Mutating a minibinder against a snake C-type lectin

The target is a C-type lectin, or one domain of it, from the water snake Cerberus rynchops. The binding site is an exposed helix and its neighboring residues, where hydrophobic side chains lie beside charged ones.

Target sequence: NSCPASWISRNGVCNKLFPDRKTWLEAEMYCRALKPGGHLASLHKDSDSTVLAWYISDHFKGAGHVWIGLRDTNKKRSWKWSDRTSTNYFSWNQGEPNNVQDNENCVHLWAPSGYLKWNDEPCASLHPFICQYKL

Starting minibinder, 67 residues: QSEYEEIFREITKLLLKYFPDEELLEKFLDLFDEIEEAAASGDEEDAAAAFEKFLKAAEEFVKKKQQ

A model of the two together, with the target as the first chain:
Amino acid sequence: NSCPASWISRNGVCNKLFPDRKTWLEAEMYCRALKPGGHLASLHKDSDSTVLAWYISDHFKGAGHVWIGLRDTNKKRSWKWSDRTSTNYFSWNQGEPNNVQDNENCVHLWAPSGYLKWNDEPCASLHPFICQYKL
Amino acid sequence: QSEYEEIFREITKLLLKYFPDEELLEKFLDLFDEIEEAAASGDEEDAAAAFEKFLKAAEEFVKKKQQ
Repeated sequence: NSCPASWISRNGVCNKLFPDRKTWLEAEMYCRALKPGGHLASLHKDSDSTVLAWYISDHFKGAGHVWIGLRDTNKKRSWKWSDRTSTNYFSWNQGEPNNVQDNENCVHLWAPSGYLKWNDEPCASLHPFICQYKL
Repeated sequence: QSEYEEIFREITKLLLKYFPDEELLEKFLDLFDEIEEAAASGDEEDAAAAFEKFLKAAEEFVKKKQQ
């Protein structure tokens, strides 16, 4: 099977950017409601970063960072993907993660990097987001 | 796994449409993950128990909204 028309395909995973700004939790729940097995996007290698960055830069005309599925819910810098895949890859922007407050932190693709690099941010911030599901 | 997923998605759609409260969304997200974790481990008793907690939380929410 193949990804639906407005979704891009990468290695058996379908991705779509949603320009509506949501908190990280709202975005994750939206992705779960949208497709069976739906989640915010997880990234596991440089080619994932490159493909998603190109896709967002080419298709998104708005401003703002883009939520991905990485979160630290226990404030111990134990970063976990919402789809429960292995946290085996990082693309932190230089000096990140840098949020030292005792708050739950979530991760976005940083727009000034062309969406190649990550920052952490309070999860209640409102951003566009990218969903995924596996074929 | 898939036996729980349709229910999760339908309830999630209702929560997002009518009740986008962050505390509620986080509670339901945690319950969904607990169920999926138990189901993935093959522990049917834990999955059923987690699903019962999820149903009770949904029921309590509906009752609270009717006040």

All structures and effects on binding described here are computed by a structure prediction model, with none measured at the bench.

At the start, the binder's first helix lays R9, T12, K13 and L16 along the target from M29 to P36. Its second helix reaches target T23, L25, E26, M29, R32 and R71. Each trial mutates the working design, meaning the best binder so far, and is compared with it.

What happens with L16→T, in the first helix? Predicted affinity is lower. The leucine rests against target M29 and Y30, and with threonine the binder cannot be placed reliably. A shorter, more polar side chain probably covers this hydrophobic patch poorly.

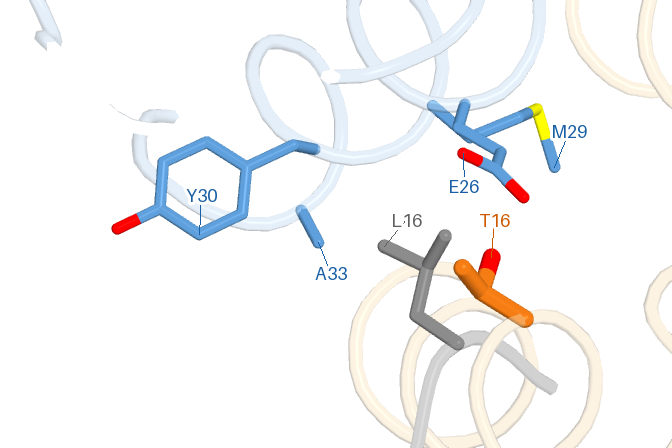
L16→T, with the old side chain gray, the new one orange, and target E26, M29, Y30 and A33 blue. In every panel, a dashed line is a polar contact in that particular model; the text follows the consensus of the predictions, so the two can differ.

How does F32→L, in the second helix, fare? It lowers predicted affinity. The phenylalanine only grazes target R32, yet the binder's position becomes uncertain with leucine. So slight a contact does not explain the loss.

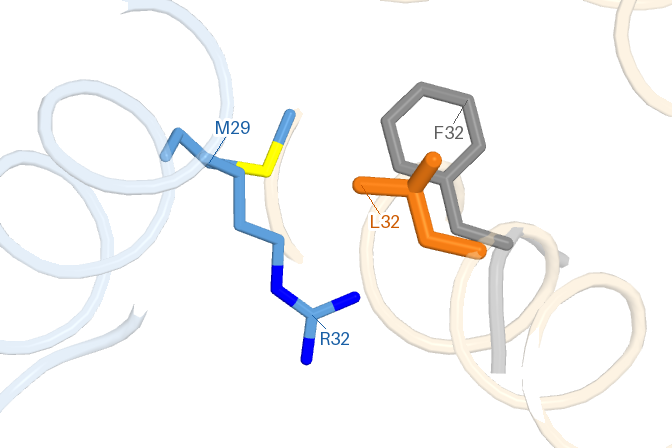
F32→L beside target M29 and R32.

What does L16→M do? The variant has lower predicted affinity and no dependable binding geometry. Methionine is hydrophobic too, so the fit against target M29 and Y30 seems to depend on leucine's branched shape as well.

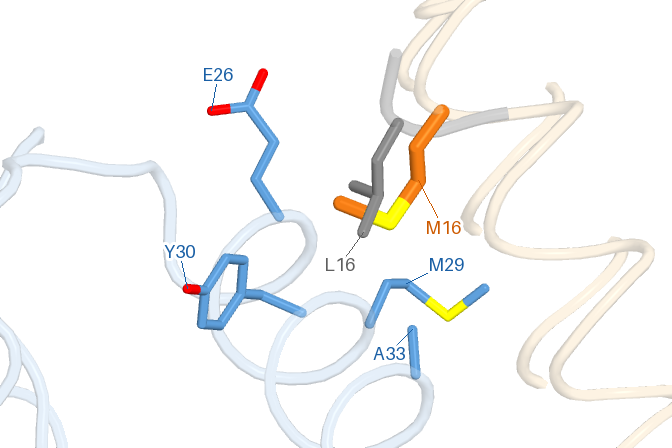
L16→M near target E26, M29, Y30 and A33.

What follows from E22→M, in the second helix? Predicted affinity is far lower. The glutamate hydrogen-bonds to target T23 and touches target L25, while the methionine variant has no clear placement. That hydrogen bond may matter more than relieving repulsion from nearby target E26.

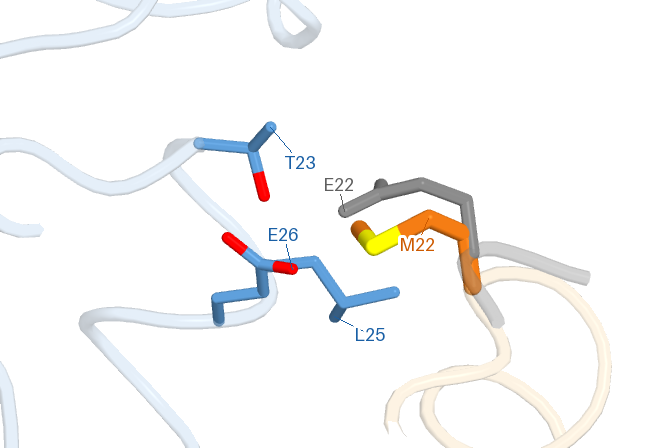
E22→M with target T23, L25 and E26.

How does the first helix take R9→L? The result is lower predicted affinity. Arginine lies along target A33, K35 and P36, and leucine leaves the complex uncertain. The long, flexible side chain may be needed to follow the end of the target helix.

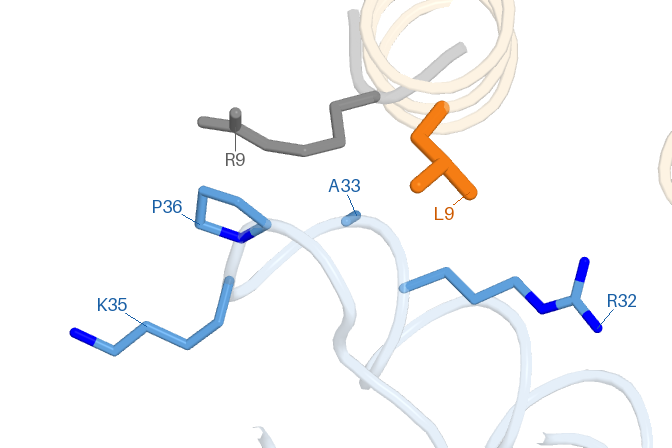
R9→L, overlaid on the earlier pose, with target R32, A33, K35 and P36.

What comes of L29→E, in the second helix? Predicted affinity is higher, and the mutation enters the working design. Leucine touched target M29 and R32. Glutamate stays against target M29, reaches target L25 and forms salt bridges with target R32 and R71. Pairing with these arginines likely outweighs losses elsewhere, including the hydrogen bond from binder E5 to the backbone of target G37.

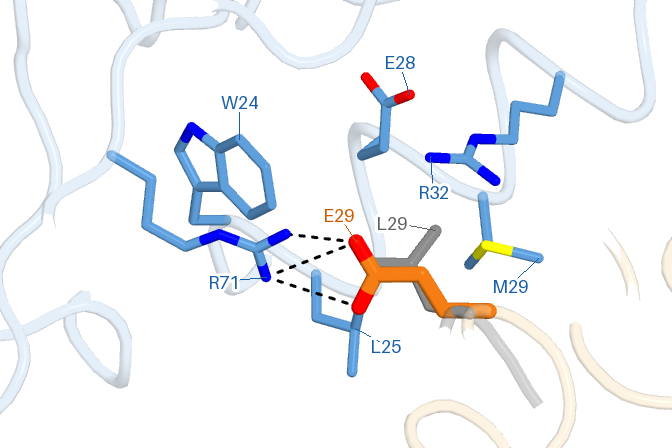
L29→E among target L25, M29, R32 and R71.

What if E29→R reverses that charge? Predicted affinity falls sharply. Arginine still touches target L25 and M29, but puts a positive charge beside target R32 and R71. With packing retained and the salt bridges gone, charge is the likely cause.

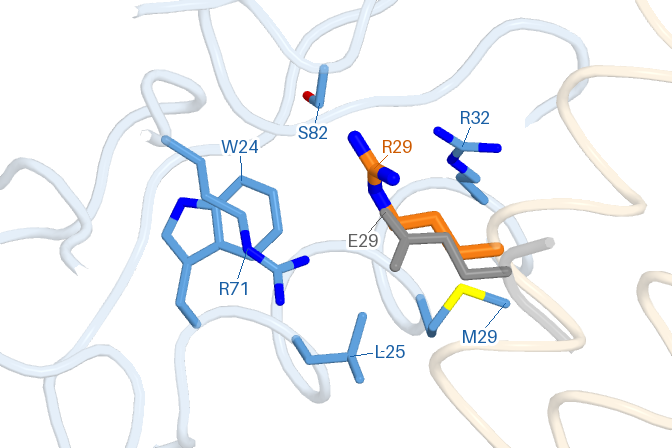
E29→R among target L25, M29, R32 and R71.

What is the effect of D43→N, in a binder loop? Predicted affinity is about the same, and the working design keeps D43. Neither side chain holds a lasting contact with the target. Binder D33 loses touch with target R84, apparently at little cost.

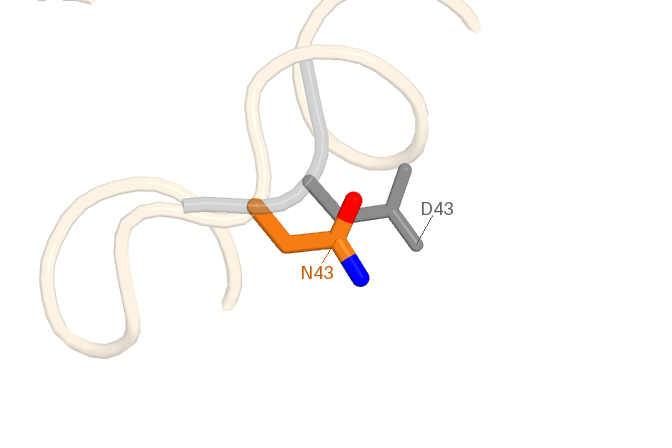
D43→N, with no target residue near enough to show.

How does L16→F turn out? Predicted affinity is much lower. In the working design, leucine nestles against target E26, M29 and Y30, whereas phenylalanine yields no trustworthy arrangement. Its rigid ring may be too bulky for the space.

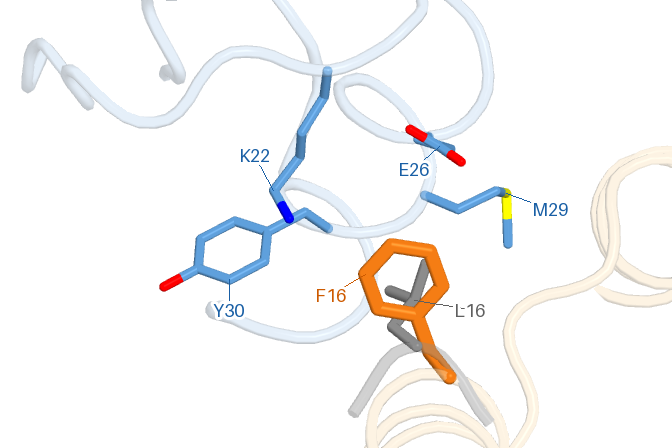
L16→F near target K22, E26, M29 and Y30.

And R9→Y? This gives far lower predicted affinity. The arginine now runs along target R32, A33 and P36, and with tyrosine the docking is doubtful. As with leucine, the replacement may lack the flexible reach or the charge that suits this position.

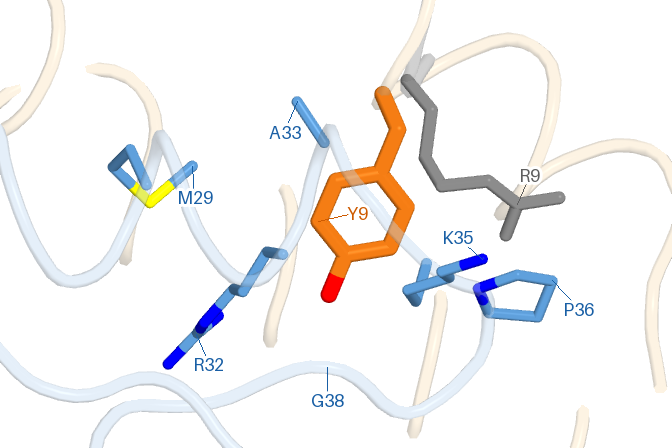
R9→Y, overlaid on the earlier pose, near target R32, A33 and P36.

What do R9→M, L25→I, F28→A and E29→M do together? Predicted affinity drops steeply, and the binder has no reliable placement. Methionine cannot make the salt bridges of E29 to target R32 and R71. The set also replaces R9, reshapes binder L25 where it meets target L25, E26 and M29, and removes a ring that brushes target M29. No single mutation can be blamed.

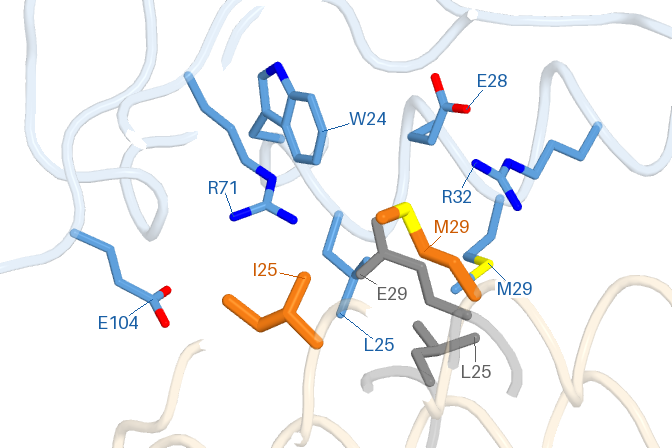
E29→M and L25→I with target L25, M29, R32 and R71.

Where does E5→L, in the first helix, lead? It leads to higher predicted affinity and is carried forward. Neither the glutamate in the working design nor the new leucine contacts the target consistently, and binder F8 and T12 lose contact with target M29. The contacts do not explain the gain, though leucine might stabilize the binder's own helix.

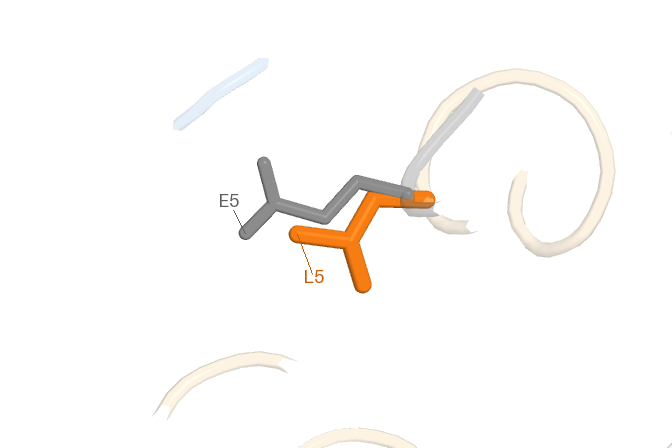
E5→L, with no target residue close enough to draw.

What results from combining K13→Y, L16→S, E29→D and F32→Y? Predicted affinity is far lower, and the binder shifts on the target. Y13 trades target A33 for M29 and Y30 and a hydrogen bond to target K22, while S16 touches target L25 and M29, giving up E26 and Y30. D29 pairs with target R32 and R84 but loses R71, L25 and M29. Y32 leaves target R32, and binder E22 loses its hydrogen bond to target T23. The new contacts seem a poor exchange, although each mutation's share is unknown.

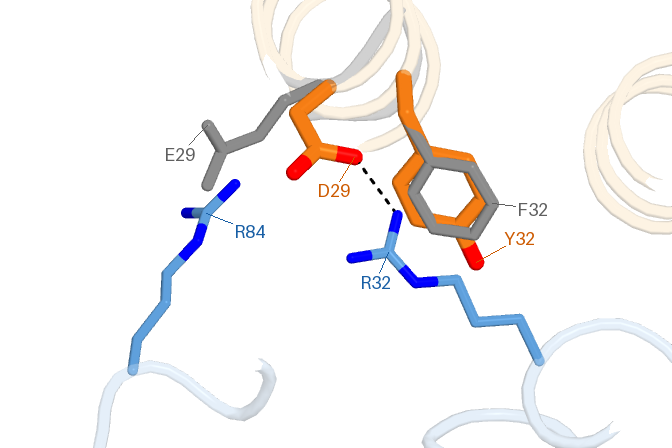
E29→D and F32→Y with target R32 and R84, the old binder overlaid on the new pose.

How about K13→L, in the first helix? Predicted affinity is lower. Leucine keeps lysine's contact with target A33 and adds target Y30. However, target R32 loses its salt bridge to binder E29 and its contact with binder R9, pairing with binder E36 instead. That rearrangement may cost more than the added packing returns.

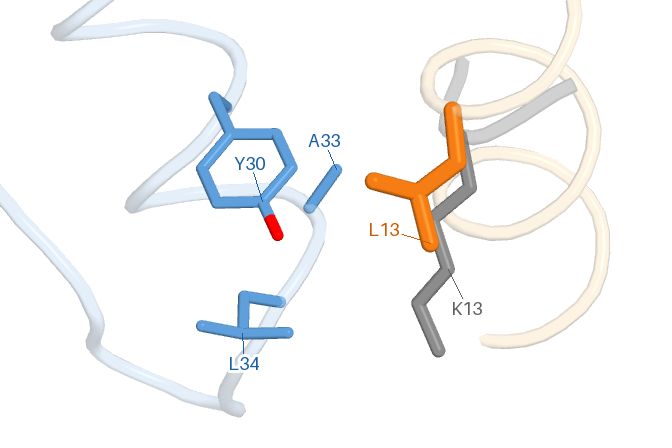
K13→L beside target Y30, A33 and L34.

What does L16→K bring? It brings much lower predicted affinity, with the binding geometry unresolved. Lysine could in principle pair with target E26, but a charged group is probably a poor substitute for leucine against target M29 and Y30.

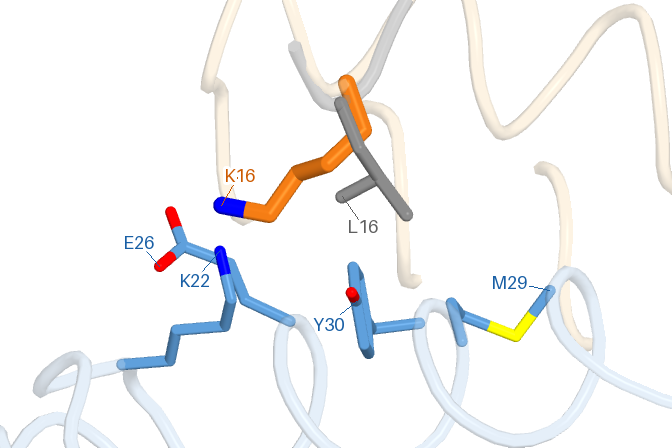
L16→K, overlaid on the earlier pose, with target K22, E26, M29 and Y30.

How do E3→L, L16→K, E22→S and E29→A fare as a set? Predicted affinity is far lower, and no convincing complex emerges. E3 has no regular target partner, but the other mutations remove the leucine on target M29 and Y30, the glutamate bonded to target T23, and the charge paired with target R32 and R71. L16→K causes a large loss alone and may suffice here.

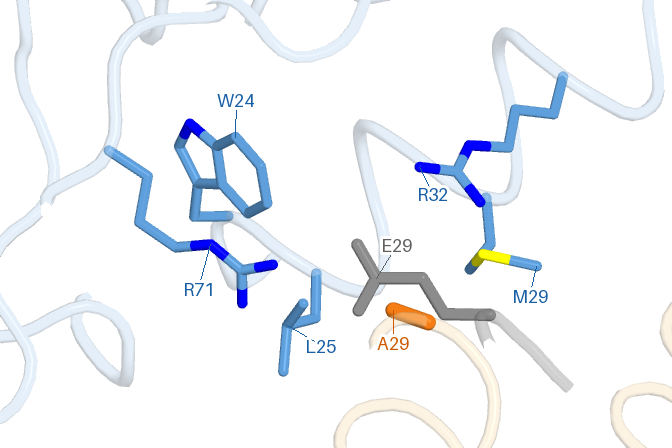
E29→A among target L25, M29, R32 and R71.

What happens when Q1→D, L15→M, P20→H and F32→H come together? Predicted affinity is higher, and all four join the working design. At the binder's tip, D1 touches target P36, where glutamine had no stable contact. M15, in the first helix, stays off the interface as leucine did. In the following loop, H20 hydrogen-bonds to target E26, which proline only skimmed. H32 remains against target R32 and adds a hydrogen bond to it, while binder F8 and T12 regain target M29. The new hydrogen bonds plausibly help, but no mutation is tested separately.

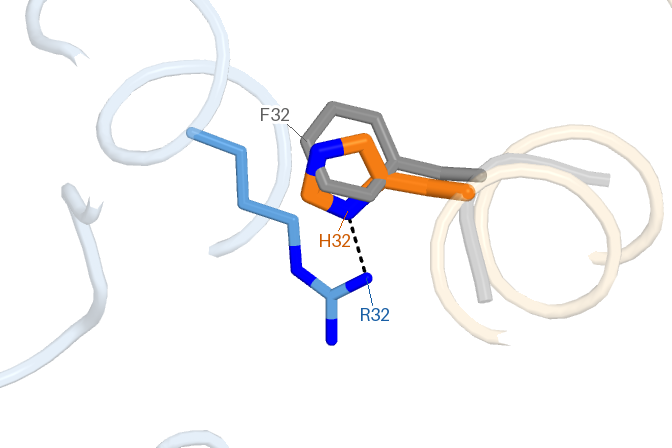
F32→H beside target R32.

The best design overall carries Q1→D, E5→L, L15→M, P20→H, L29→E and F32→H. Its predicted affinity is far higher than that of the starting binder, and its interface is modelled with confidence.

Final sequence: DSEYLEIFREITKLMLKYFHDEELLEKFEDLHDEIEEAAASGDEEDAAAAFEKFLKAAEEFVKKKQQ

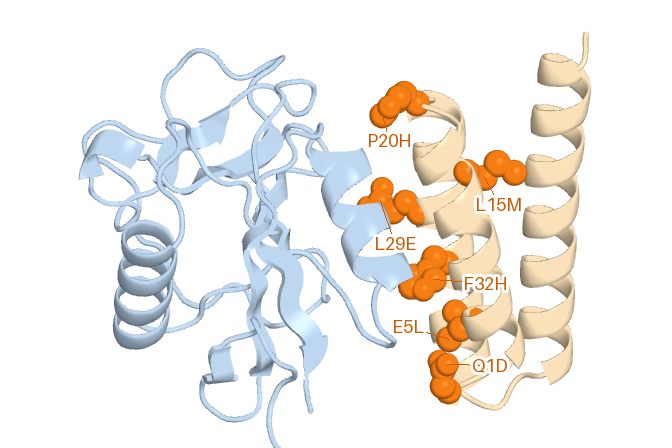
The final complex, with the target pale blue, the binder pale orange and side chains that differ from the start as orange spheres.

The predictions favor a binder that covers target L25, M29, Y30 and A33 with close-fitting side chains and offers polar partners around them. Binder F8, T12, L16 and L25 gather around target M29, and position 16 prefers leucine to the smaller, bulkier, more flexible or charged residues tried. Position 29 favors glutamate, which reaches both target R32 and R71, while binder D33 and E37 add salt bridges to target R32 and R84, respectively.

At the edges, the predictions favor keeping binder R9 and K13 by target A33, and binder E22 bonded to target T23. Hydrogen-bonding histidines at 20 and 32 are supported only as part of a group, and leucine at 5 helps without a steady contact. They argue against placing positive charge at 29, facing the target's arginines, and against swapping the long charged side chains at 9, 13 and 22 for hydrophobic ones.